Editing a minibinder against the acetolactate synthase small subunit

Target, the acetolactate synthase small subunit: MKYTLVAWMRDKPGVLNRISGMLRRRNFNIDSLQVSHSETPGISRMTFVVDGDDRVADQVIKQMRKLVDVTRVENITDRPAVLRELALIRVQTTKESRAEILQFCDIYRAQVVDVAMDSLVVQVVGSEEKVDSVLELLQNFGILELVRTGRVALARGSSQKGERRSTAVWKARSMNGQQEKTAA

Starting binder, 71 residues: DEEEYRKDLRFLKIMLNAMKFLAERNDGKYSEIFEEYEKKFKEFKENGLSEEEYLELKELFKEFIQEALEQ

The site is a mostly helical face of the target, where hydrophobic F104, I107, Y108 and L137 are bordered by polar residues, many of them acidic. The binder lays helix 1 across F104 and L137, and helix 3 against I107 and Y108. All structures and binding effects here are inferred by computation, and none has been measured. Each variant is built on the current lead, initially the starting binder.

1. A18I enlarges a helix 1 alanine that just grazes the target's Y108 and L137. If tested, it should come out far behind the current lead. No reliable bound arrangement emerges. The surroundings are hydrophobic, but a rigid, β-branched side chain probably needs more room than they offer. A18 stays.

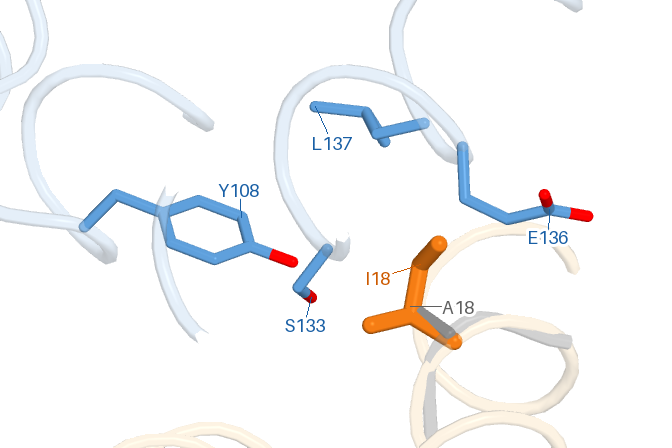
A18I, with the old side chain gray, the new one orange, and target residues Y108, S133, E136 and L137 blue. These views use one predicted model apiece and draw its polar contacts as dashes; only those that persist from model to model count as bonds in the text.

2. A18Q puts a flexible, polar side chain in the same spot beside target Y108 and L137. Set against the current lead, its predicted binding is inferior. The glutamine hydrogen-bonds to Y108 and rests on L137, but binder I14 loses contact with target L137 and F141. The extra bulk seems to fit only at the expense of neighboring packing, and the edit is dropped.

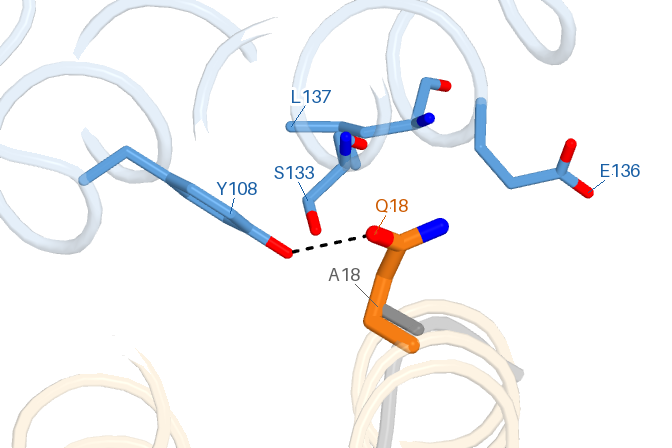
A18Q beside target Y108, S133, E136 and L137.

3. F21Y adds a hydroxyl to a helix 1 ring lying over target D132, S133 and E136. The edit is predicted to be neutral for binding. Tyrosine keeps S133 and E136 but gives up D132, and binder L22 loses target E129. The hydroxyl apparently finds no useful partner, so the current lead stands.

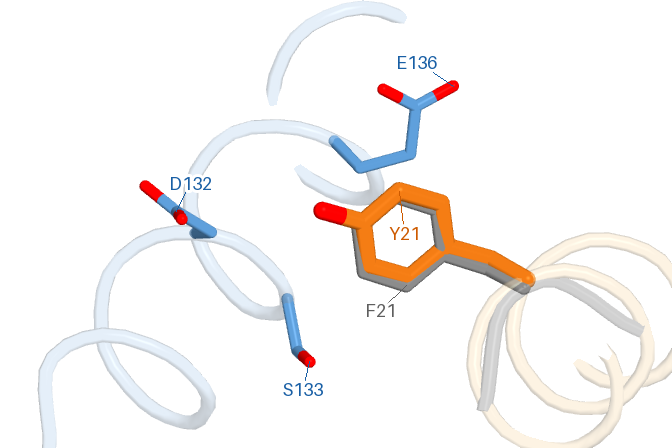
F21Y with target D132, S133 and E136.

4. L22R/K58S replaces a helix 1 leucine touching target E129 and S133, and a helix 3 lysine hydrogen-bonded to target Q103. Modelled affinity falls sharply relative to the current lead, and both edits are discarded. The binder can no longer be placed with confidence. Arginine might seem suited to E129, but lost leucine packing or the lost hydrogen bond could outweigh that attraction; the two effects cannot be separated here.

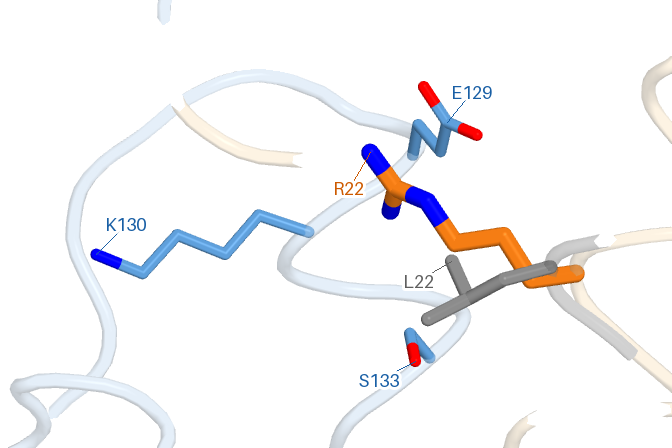
L22R in superposition, with target E129, K130 and S133.

5. L69K puts a charge on helix 3 where leucine sits against target Y108, E129 and K130. Once it is introduced, the computed interaction weakens greatly. No convincing complex forms, probably because lysine brings a partly buried charge close to K130 and covers the Y108 ring less well. L69 stays.

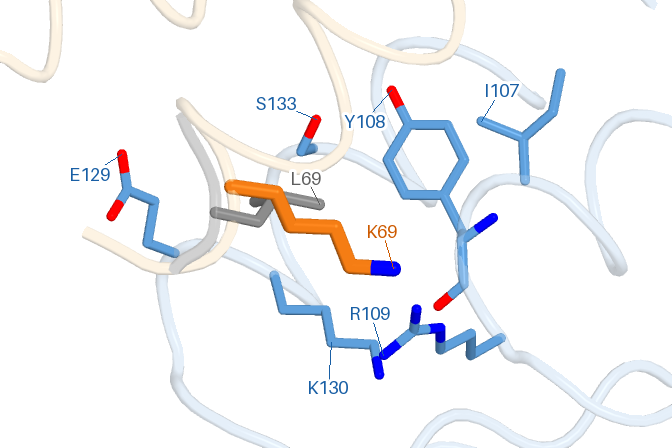
L69K in superposition, with target I107, Y108, R109, E129, K130 and S133.

6. K20R/F21W changes two helix 1 neighbors: K20 has no lasting target contact, while F21 covers target D132, S133 and E136. In a test, this variant would be expected to come out ahead of the current lead. W21 covers the same residues and R20 stays free. Elsewhere, binder R10 gains a salt bridge to target E96, and binder I14 loses target F141. The broader indole plausibly fits this surface better, though neither edit is isolated. Both are carried forward.

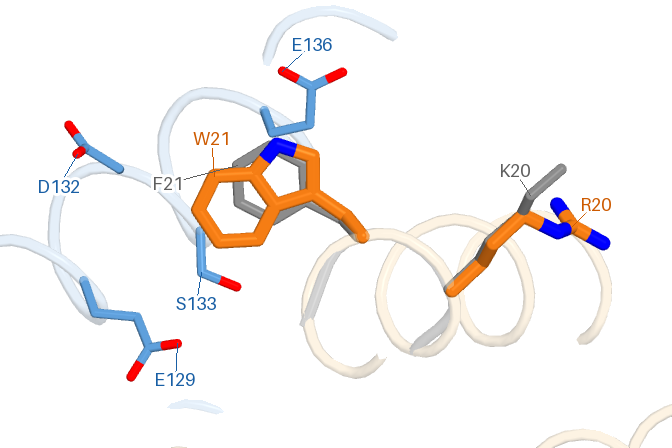
K20R/F21W in superposition, with target E129, D132, S133 and E136.

7. E70Y removes a glutamate in the binder's C-terminal loop that forms a salt bridge with target R109. Its predicted binding is about the same as the current lead's. The tyrosine lies against target R109 and K130, and hydrogen-bonds to K130 and the Y108 backbone, while binder F11 loses target I107. The gains seem merely to repay the losses, and E70 is retained.

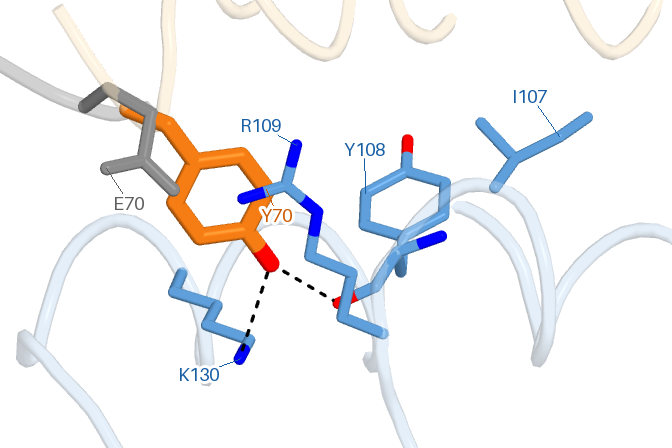
E70Y near target I107, Y108, R109 and K130.

8. N26H/E46D alters a loop asparagine hydrogen-bonded to target E129, and a helix 2 glutamate with no stable partner on the target. The pair is computed to be favorable for binding. H26 keeps the hydrogen bond and also presses against E129; D46 stays out of contact, and the bridge from binder R10 to target E96 disappears. Added ring packing is the likelier explanation, although E46D may contribute. This becomes the current lead.

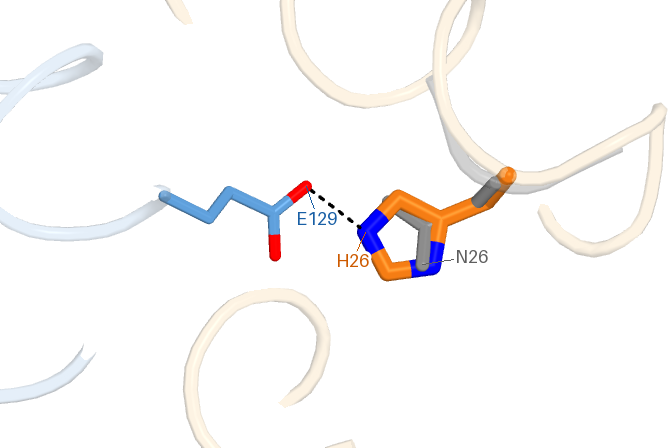
N26H beside target E129.

9. K7Q/I65M changes a helix 1 lysine that brushes target E96 and E100, and a helix 3 isoleucine seated on target I107 and Y108. Predicted affinity drops far below that of the current lead, and neither edit is kept. There is no trustworthy binding mode to inspect. Flexible methionine may fit the hydrophobic patch less snugly, and removing a positive charge near two glutamates could add to the cost.

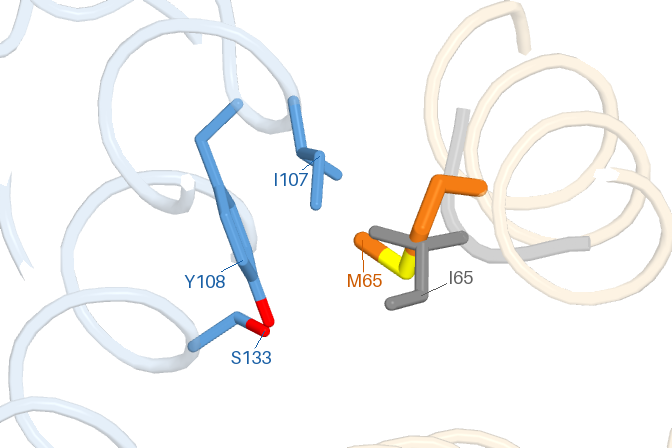
I65M in superposition, with target I107, Y108 and S133.

10. M15Y/L69E replaces the helix 1 methionine on target F104 and I107, along with the leucine on target Y108, E129 and K130. With both in place, the modelled interaction weakens severely. The binder finds no well-defined position, and the variant is dropped. Given L69K, charge of either sign probably suits position 69 poorly, but tyrosine at 15 could also crowd the interface.

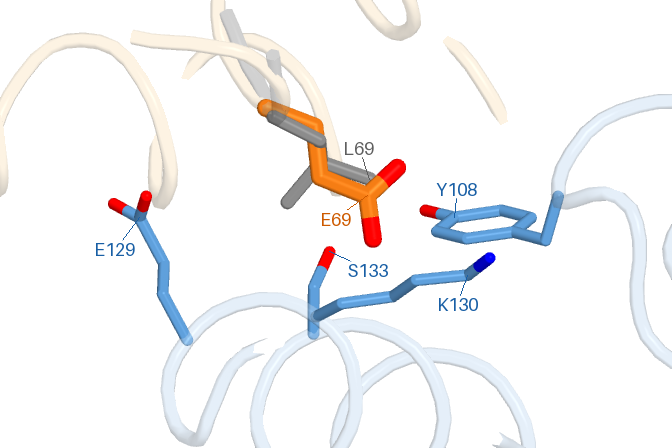
L69E in superposition, with target Y108, E129, K130 and S133.

11. Q71I changes the binder's C-terminal residue, which has no persistent contact with the target. If tested, it is predicted to outperform the current lead. The isoleucine settles against target Y108 and K130, apparently extending the hydrophobic cover that binder L69 gives the ring and the lysine's aliphatic stem. The edit joins the current lead.

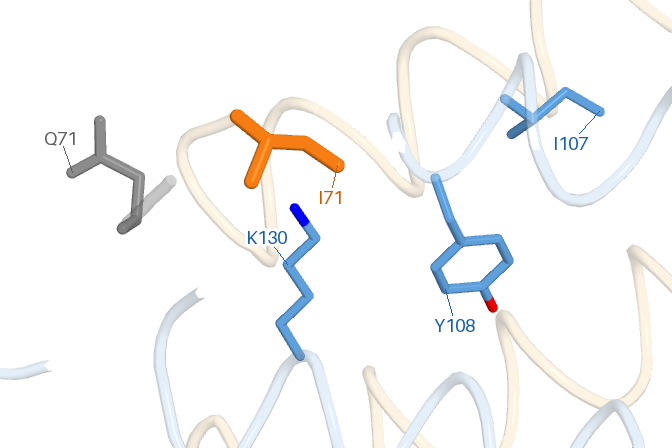
Q71I in superposition, with target I107, Y108 and K130.

12. G48R/E51K adds positive charge at a loop position and a helix 3 position, neither of which engages the target. Compared with the current lead, computed binding is essentially indistinguishable. The new side chains find no partners either, and are presumably too far from the site's acidic residues to matter. Neither is carried forward.

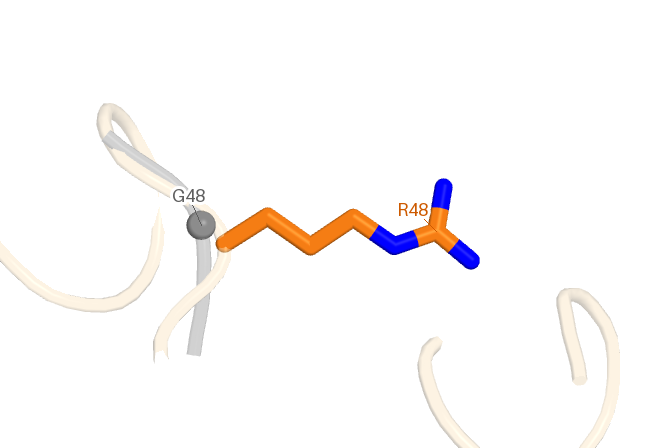
G48R, with no target residue near enough to draw.

13. I71R exchanges the terminal isoleucine on target Y108 and K130 for a long, positive side chain. This is predicted to be strongly unfavorable for binding. R71 has no lasting hold on the target, binder L69 loses target S133, and binder E3 comes close to the like-charged target E96. Glutamine also lacked contacts here, so the size of the drop may reflect repulsion from K130 as well as lost packing. I71 stays.

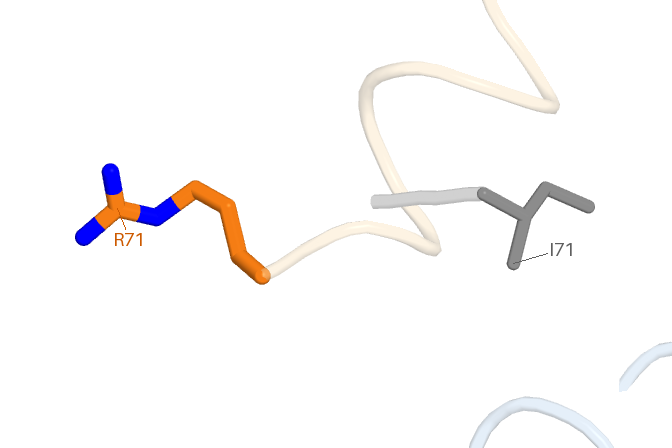
I71R in superposition, with no target residue near enough to draw.

14. K7R/K58V edits the lysine that skims target E100 and the lysine hydrogen-bonded to target Q103. Expected affinity roughly matches that of the current lead. R7 only brushes target E96 and E100, and V58 makes no steady contact. Unless arginine compensates, the Q103 hydrogen bond looks dispensable, which points toward L22R as the larger problem in variant 4. The current lead is unchanged.

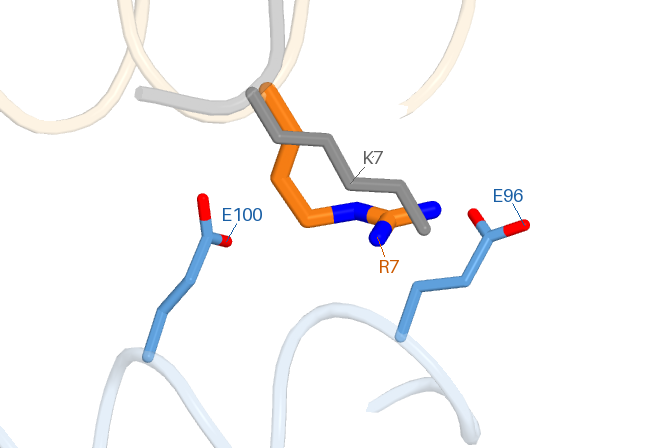
K7R with target E96 and E100.

15. A18M/I65F enlarges both the alanine near target Y108 and L137 and the isoleucine on target I107 and Y108. Once these are introduced, the predicted interaction becomes much weaker. The binder shifts: M18 reaches target S133, E136 and L137, while F65 keeps Y108 but loses I107. Binder F11, I14 and L69 lose target E100, N140 and S133, respectively. Bulk at either edited position may push the helices out of place, and the variant is discarded.

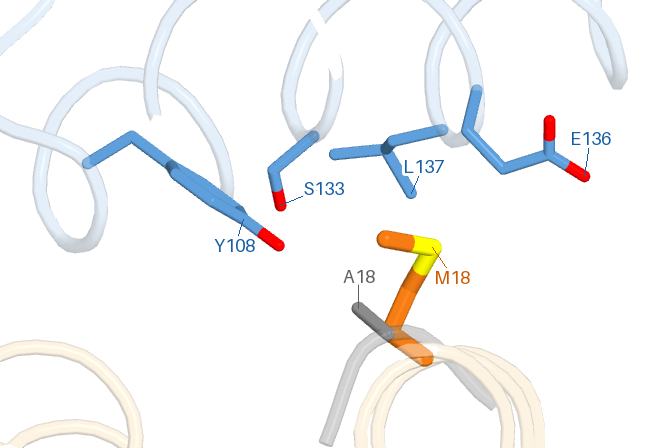
A18M beside target Y108, S133, E136 and L137.

The best design is variant 11, which carries K20R/F21W/N26H/E46D/Q71I and is predicted to bind far better than the start, through a confidently modelled interface.

Its sequence: DEEEYRKDLRFLKIMLNAMRWLAERHDGKYSEIFEEYEKKFKEFKDNGLSEEEYLELKELFKEFIQEALEI

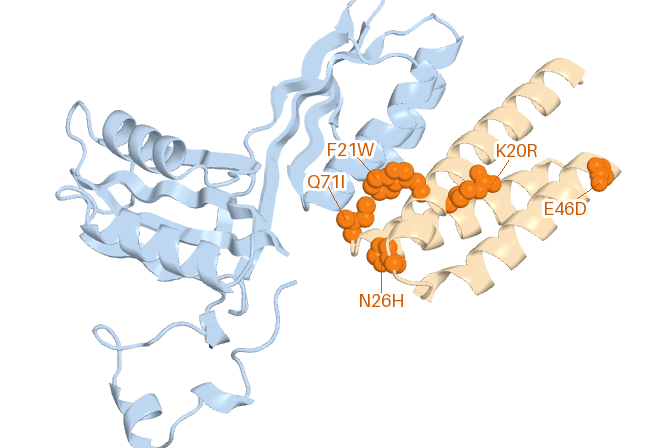
The whole final complex, with the target pale blue, the binder pale orange, and side chains that differ from the start as orange spheres.

For this target, the predictions favor a close-fitting hydrophobic face built from two helices. On binder helix 1, F11, I14 and M15 gather around target F104, although none was edited alone. On helix 3, aliphatic I65 and L69 cover target I107 and Y108, and a hydrophobic residue at 71 extends that cover over Y108 and K130. At the polar border, the favored design has a large aromatic at 21, with leucine at 22 and a hydrogen-bonding histidine at 26 against target E129. Binder R10 pairs with target E100, and binder Q66 hydrogen-bonds to the backbone of target I107.

The predictions also favor keeping binder position 18 small and positions 69 and 71 uncharged. Replacing M15, L22 or I65 looks risky, though that evidence comes only from paired edits. Extra hydrogen bonds bring no predicted gain when they cost existing contacts, and neither does the positive charge added away from the interface.